A tryptophan on one helix of HmoB, a bacterial heme-degrading monooxygenase, stands out in the target site, a largely nonpolar surface of strands, helices and loops.

Target sequence: MKASQAIWPSFVGEPMVGSMHVVISQFVVANDMEEEVRQAFRDRPHLVDDAPGFVRMEVVCPVEEPAKFWLMTYWEDAESFQSWHRSHKYQDSHMGIPKGLKLVPGQNKIFQFNHICS

Starting binder sequence: SKEAQISALRQALSAFEEAHESEMARIDALGDDSEATREEREEAKLANGFHTGIFQAMLEAVKQSN

Predicted complex (target, then binder):
Amino acid sequence: MKASQAIWPSFVGEPMVGSMHVVISQFVVANDMEEEVRQAFRDRPHLVDDAPGFVRMEVVCPVEEPAKFWLMTYWEDAESFQSWHRSHKYQDSHMGIPKGLKLVPGQNKIFQFNHICS
Amino acid sequence: SKEAQISALRQALSAFEEAHESEMARIDALGDDSEATREEREEAKLANGFHTGIFQAMLEAVKQSN
């Protein structure tokens, strides 16, 4: 069972082990505004991510690095992630947008994983 | 509040664009066109696209919520 398959029904809760694709997004806040960022994630509508193939998102910070964020996103497969990524372009329609939040340069990364087990 | 959430998400999008521009400028300043430099540029684009995509989706959802 390959390309074009939807999320497989679980026989114990989840379909095949290793069928999901995990993408962790990392960024680091530079100017002590990490609580504002945390609150933005807490307040987001739960149904914000209806993208085909999106499973869930979890947001964490390392205990010793409270300014570092990891957005752990789970996708049915790598194609679902790639399709979503290609279709979502940021457009900044405001010139002179007020600046408040600053990020540490060079710390914006993504990491991709095959899911093995829970 | 909804307005506070929108403001925070817009600030985050702006911050990602600034950080991306800074990172691209750093890579350009390396002054070579090696495979390593091209890979670094592509990795930066992938990360920025993912981050801004997530925050843009959150922003749109907040704008549509009641």

This tryptophan, W84, meets F50 and I54 on the second helix of the 66-residue minibinder, whose first helix runs along the target loop around L103. Both structures and outcomes are computed rather than measured, with each verdict on binding drawn from an assessment of the predicted interface. Each mutant is made from and compared with the working design, the best so far, which is initially the starting binder.

## Mutant 1: R10F + E18D

On the binder's first helix, R10 has no steady partner, while E18 forms salt bridges with target K99 and K102. The pair of replacements is predicted to be deleterious. No reliable pose emerges, but the shorter aspartate may reach the lysines less easily.

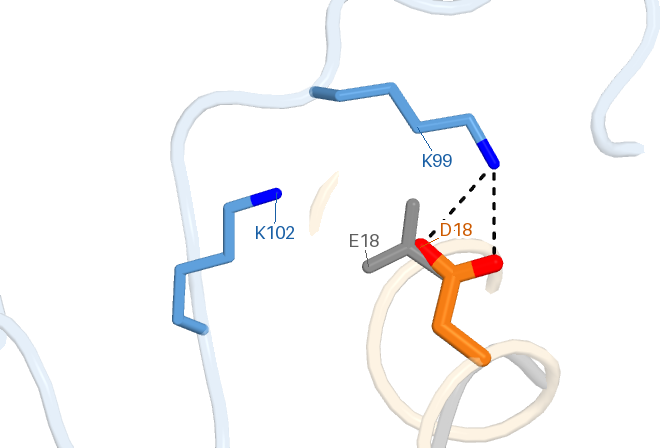
E18D with target K99 and K102, showing the old side chain in gray, the new in orange and target residues in blue. In every panel, a dashed line is a polar contact in that particular model; the text goes by what most predictions agree on, which may be fewer bonds.

## Mutant 2: F16W + A57L

Binder F16 nestles against target F27, L103 and N108, and A57, on the second helix, grazes target V48. This mutant is predicted to be strongly deleterious. Its placement is uncertain, though either larger side chain could crowd the interface.

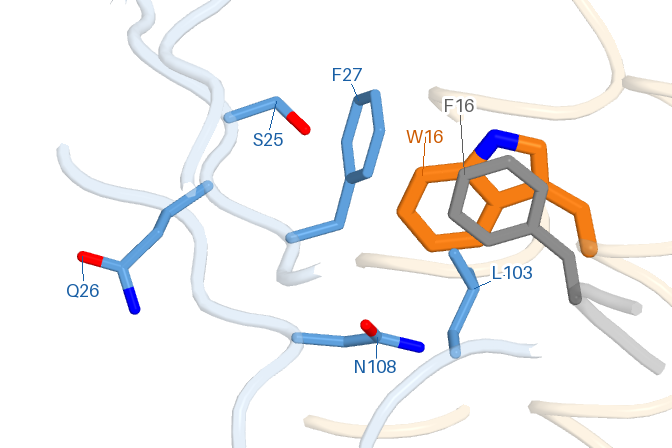
F16W beside target F27, L103 and N108.

## Mutant 3: E23K + A61L

Binder E23 skims target G106, while A61 rests on target P45 and V48. A strongly deleterious effect is predicted. With no dependable pose, one possibility is that leucine overfills the space alanine occupies, although the charge reversal may also matter.

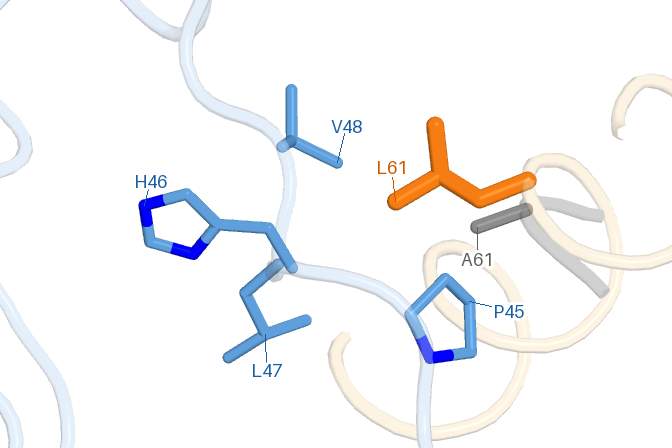
A61L near target P45, L47 and V48.

## Mutant 4: F16Q + F55W

Both binder phenylalanines touch target F27, and F55 also meets target F41. Replacing them is predicted to be deleterious. The new contacts are unresolved, but removing one ring and enlarging the other may disturb this aromatic cluster.

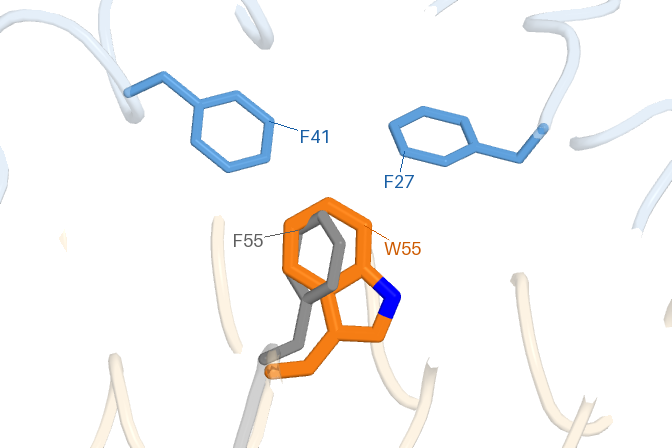
F55W with target F27 and F41.

## Mutant 5: A47I + H51F

On the second helix, A47 lies against target K109, and H51 hydrogen-bonds to target S25 and the Q26 backbone. The combination is predicted to be deleterious, and gives no trustworthy pose. Phenylalanine cannot supply histidine's side-chain hydrogen bonds, and isoleucine may be too bulky here.

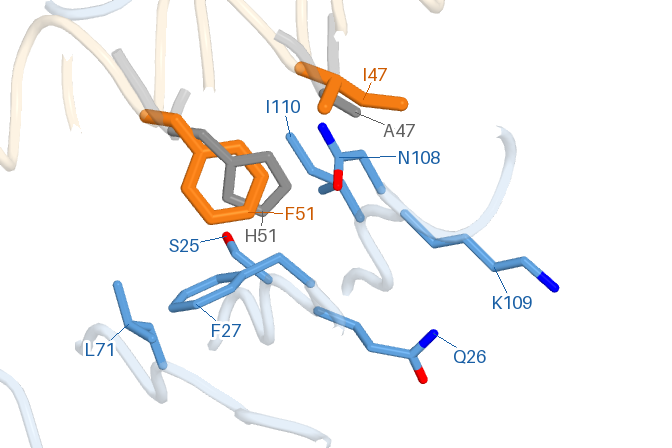
H51F and A47I near target S25, Q26, N108 and K109.

## Mutant 6: Q5K + F16Y

Binder Q5 hydrogen-bonds to the backbone of target D43, and F16 sits against target F27, L103 and N108. These replacements are predicted to be strongly deleterious. Although the geometry is unclear, lysine may forfeit the bond, or tyrosine's hydroxyl may lack room.

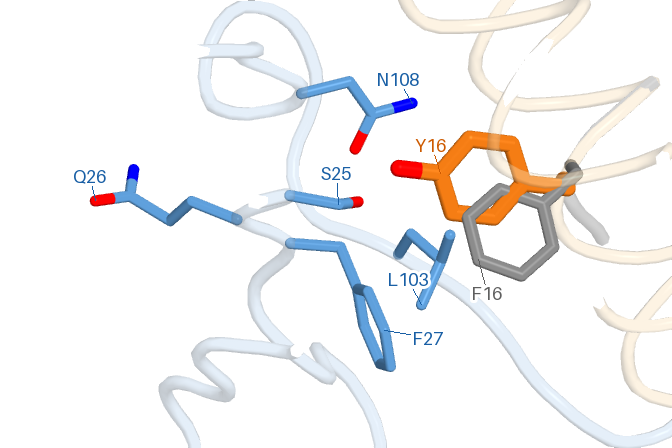
F16Y among target F27, L103 and N108.

## Mutant 7: A15W + F16I

Binder A15 touches target L101 and L103, sharing the latter with its neighbour F16. The predicted effect is strongly deleterious. No convincing pose is found; tryptophan might push the loop away, while isoleucine cannot reproduce a flat ring.

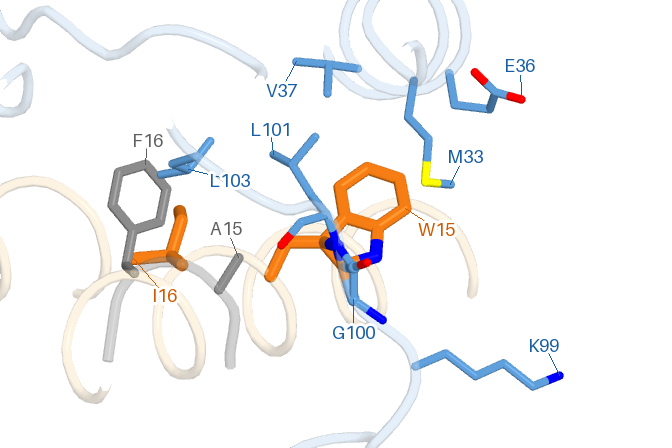
A15W and F16I with target M33, V37, L101 and L103.

## Mutant 8: A15I + E17L

Binder A15 faces target L101 and L103, whereas E17 only brushes target Y90. Together the replacements are predicted to be strongly deleterious. Contacts cannot be assigned, but both mutants at position 15 are consistent with limited space beside the loop.

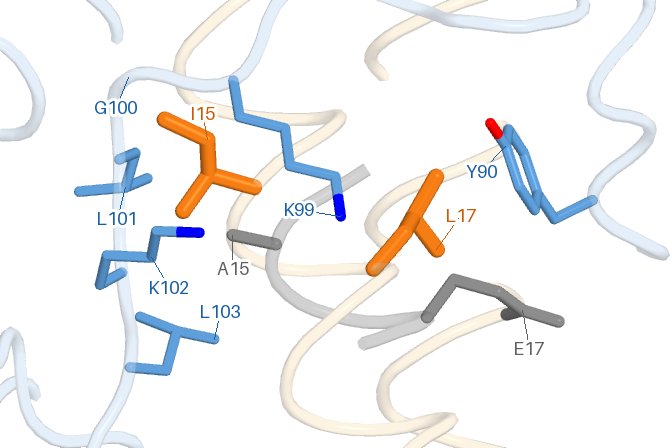
A15I and E17L, laid onto the working design's pose, near target Y90, L101 and L103.

## Mutant 9: R10E + I54M

Binder R10 makes no lasting contact, and I54 presses against target M57 and W84. This mutant is predicted to be neutral and is not retained. Binder E10 just reaches target H94, and M54 keeps target W84 but loses M57. A flexible nonpolar chain seems an adequate substitute.

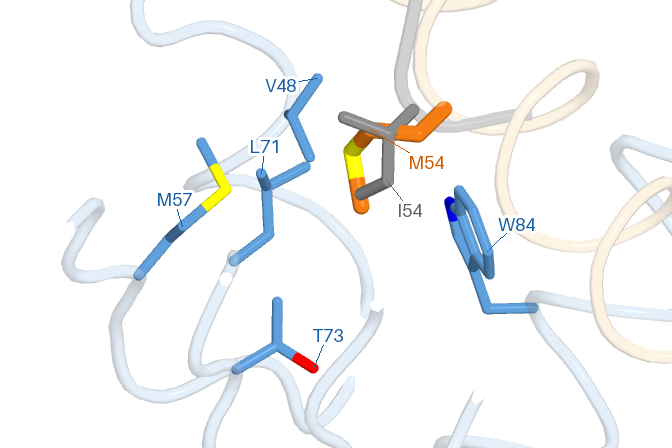
I54M beside target M57 and W84.

## Mutant 10: L13F + I54P

Binder L13 leans on target Y90, and I54 on target M57 and W84. The change is predicted to be strongly deleterious. No pose is secure, but proline lacks a backbone amide hydrogen and probably distorts the second helix; L13F may contribute too.

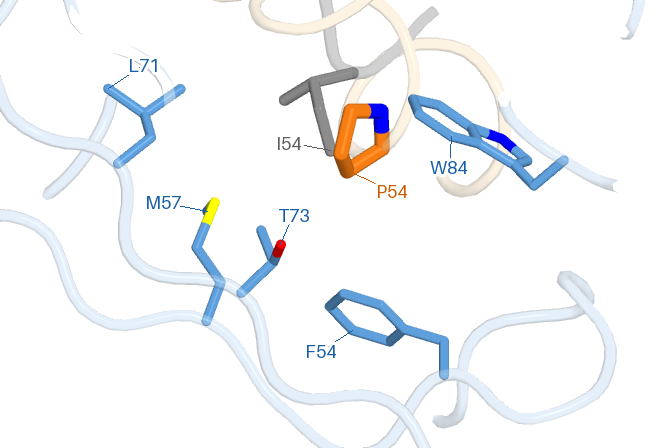
I54P near target M57, L71 and W84.

## Mutant 11: S14T + L46I

Binder S14 lightly touches target I97, while L46 contacts target H85 and I110 and hydrogen-bonds to H85 through its backbone. The pair is predicted to be deleterious, with the new contacts uncertain. Both incoming side chains branch near the backbone, which may make the helices less stable.

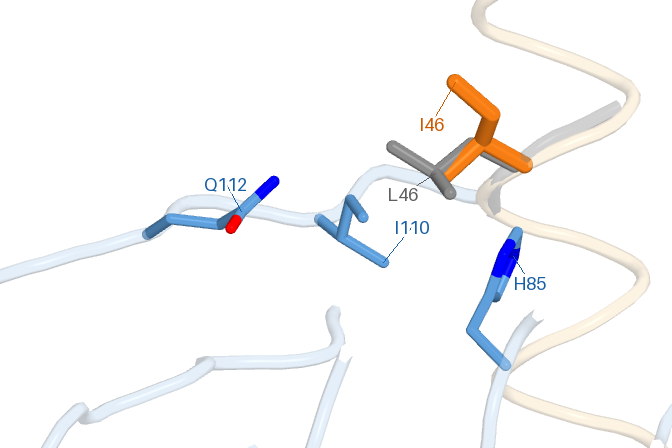
L46I with target H85, I110 and Q112.

## Mutant 12: A57D + A61G

Late in the second helix, A57 grazes target V48, and A61 meets target P45 and V48. These replacements are predicted to be strongly beneficial, and both enter the working design. Binder D57 now hydrogen-bonds to target W84 and H88, while G61 only skims target P45 and L47.

Elsewhere, binder A47 gains target I110, binder F50 trades target H85 for L71, and binder L13 loses target Y90. The carboxylate plausibly suits the ring NH groups of its partners, and glycine may let the helix settle differently, but neither replacement is tested alone.

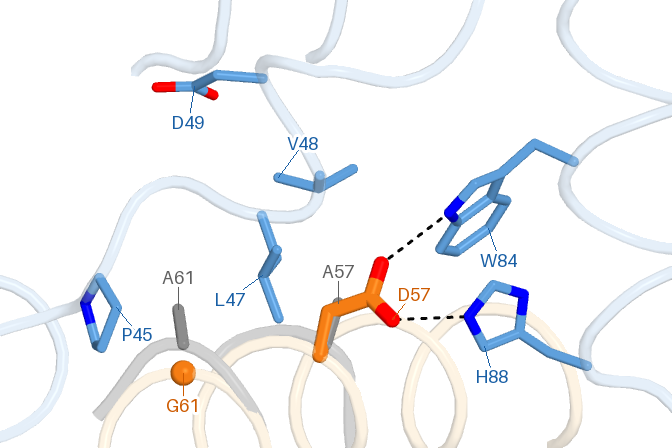
A57D and A61G with target P45, L47, W84 and H88.

## Mutant 13: F16Q + L46V

Binder F16 contacts target F27, L103 and N108, and L46 contacts target H85 and I110. The outcome is predicted to be strongly deleterious. Binder V46 keeps its partners, whereas Q16 retains target L103 and hydrogen-bonds to N108 but loses F27. Lost aromatic packing is a likely cause, apparently outweighing new first-helix contacts along the target loop.

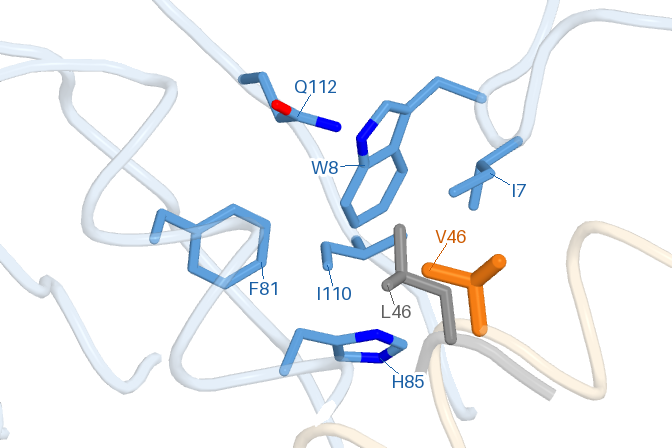
L46V near target F81, H85 and I110.

## Mutant 14: A8F + S22A

On the first helix, A8 has no stable partner, and S22 now scarcely reaches target P105. A strongly beneficial effect is predicted, and this mutant becomes the working design. Binder F8 spreads across target M33, E36, V37, A40 and L101, and binder L13 regains target Y90. The ring probably helps by covering a mostly nonpolar patch, although a contribution from binder A22, still marginal at the interface, cannot be excluded.

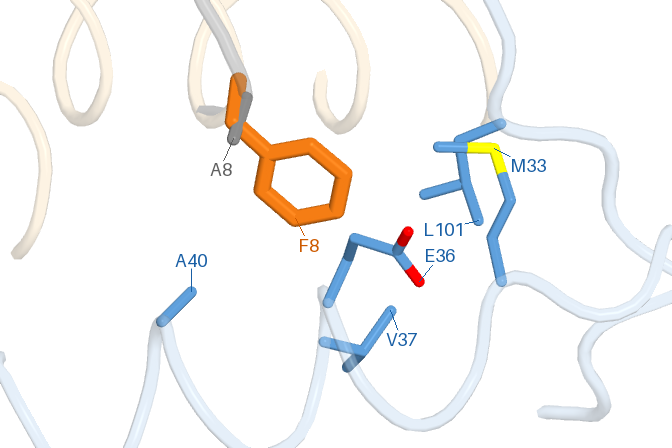
A8F among target M33, E36, V37, A40 and L101.

## Mutant 15: Q11V + E43Y

Binder Q11 lies along target P98 and K99, and E43 brushes target I110. The predicted effect is neutral, leaving the working design unchanged. Binder V11 shifts to target G100 and L101, while Y43 contacts target K109 and I110 and hydrogen-bonds to the latter's backbone. These gains may be offset as binder F8 loses target L101 and binder F16 loses target N108.

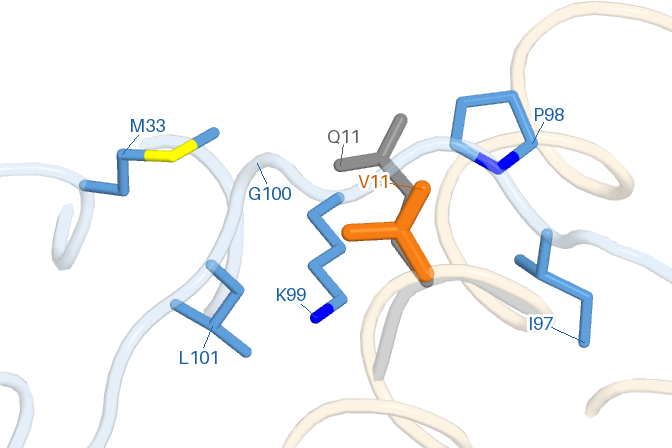
Q11V beside target P98, K99, G100 and L101.

## Mutant 16: A12M + G49Q

Binder A12 makes slight contact with target L101, as G49 does with target H85 and H88. The mutant is predicted to be neutral and is not carried forward. Binder M12 reaches target V37 and L101, and Q49 meets both histidines, hydrogen-bonding to the H85 backbone. However, binder F8 loses target L101, and binder L46 and A47 lose target I110, suggesting a roughly even exchange.

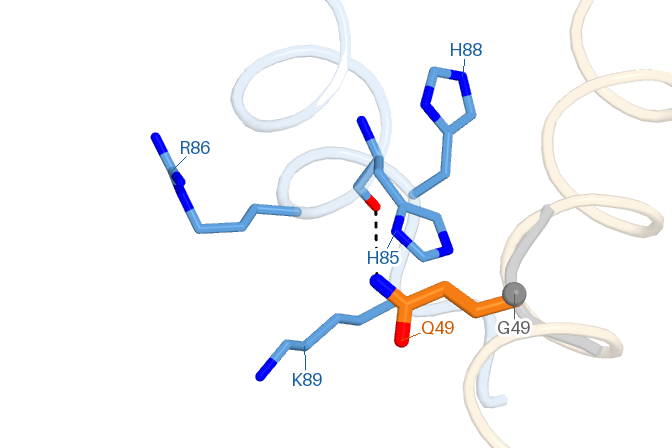
G49Q with target H85 and H88.

## Mutant 17: F8S + F16D

Binder F8 covers the patch around target V37, and F16 adjoins target F27, L103 and N108. Replacing both is predicted to be strongly deleterious. Binder S8 finds no steady partner, and D16 makes only a hydrogen bond to target N108. Small polar groups presumably cannot replace the surface the rings bury.

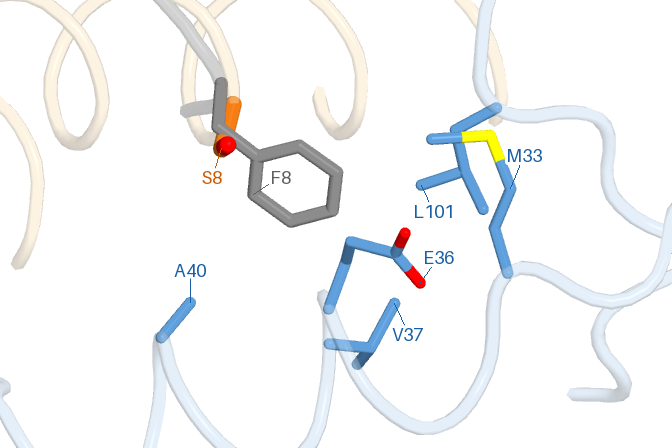
F8S near target M33, V37, A40 and L101.

## The overall best design

Mutant 14 ranks best, carrying A8F + S22A + A57D + A61G, a set predicted to be strongly beneficial relative to the start. Its interface is modelled with confidence.

Final binder sequence: SKEAQISFLRQALSAFEEAHEAEMARIDALGDDSEATREEREEAKLANGFHTGIFQDMLEGVKQSN

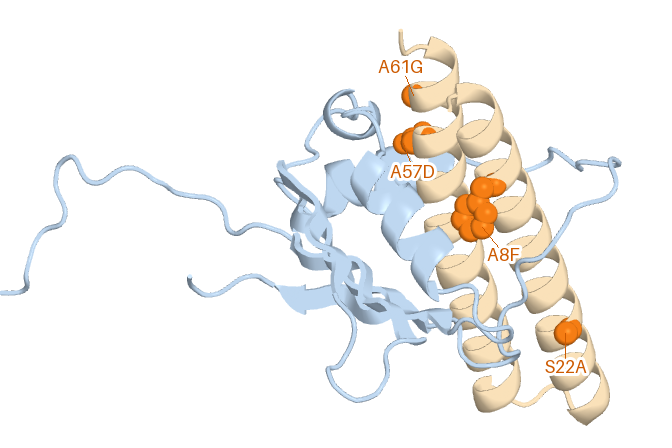
The whole final complex, with the target pale blue, the binder pale orange and side chains that differ from the start as orange spheres.

## What HmoB wants from a binder

The predictions favor phenylalanines on both binder helices: F8 on the patch around target V37, F16 and F55 against target F27, and F50 against the target's strands, F81 and W84. Nonpolar chains at binder positions 46, 54 and 58 extend this packing, with isoleucine or methionine acceptable at 54. The favored polar contacts join binder D57 to target W84 and H88, binder H51 to target S25, and binder E18 to target K102.

The predictions also favor keeping binder positions 15 and 61 small. They disfavor replacing F16, removing hydrogen bonding at position 51 and placing proline within the second helix, though each of these lessons rests on paired replacements. Extra contacts bring no predicted gain in the mutants where they come at the expense of existing packing by binder F8.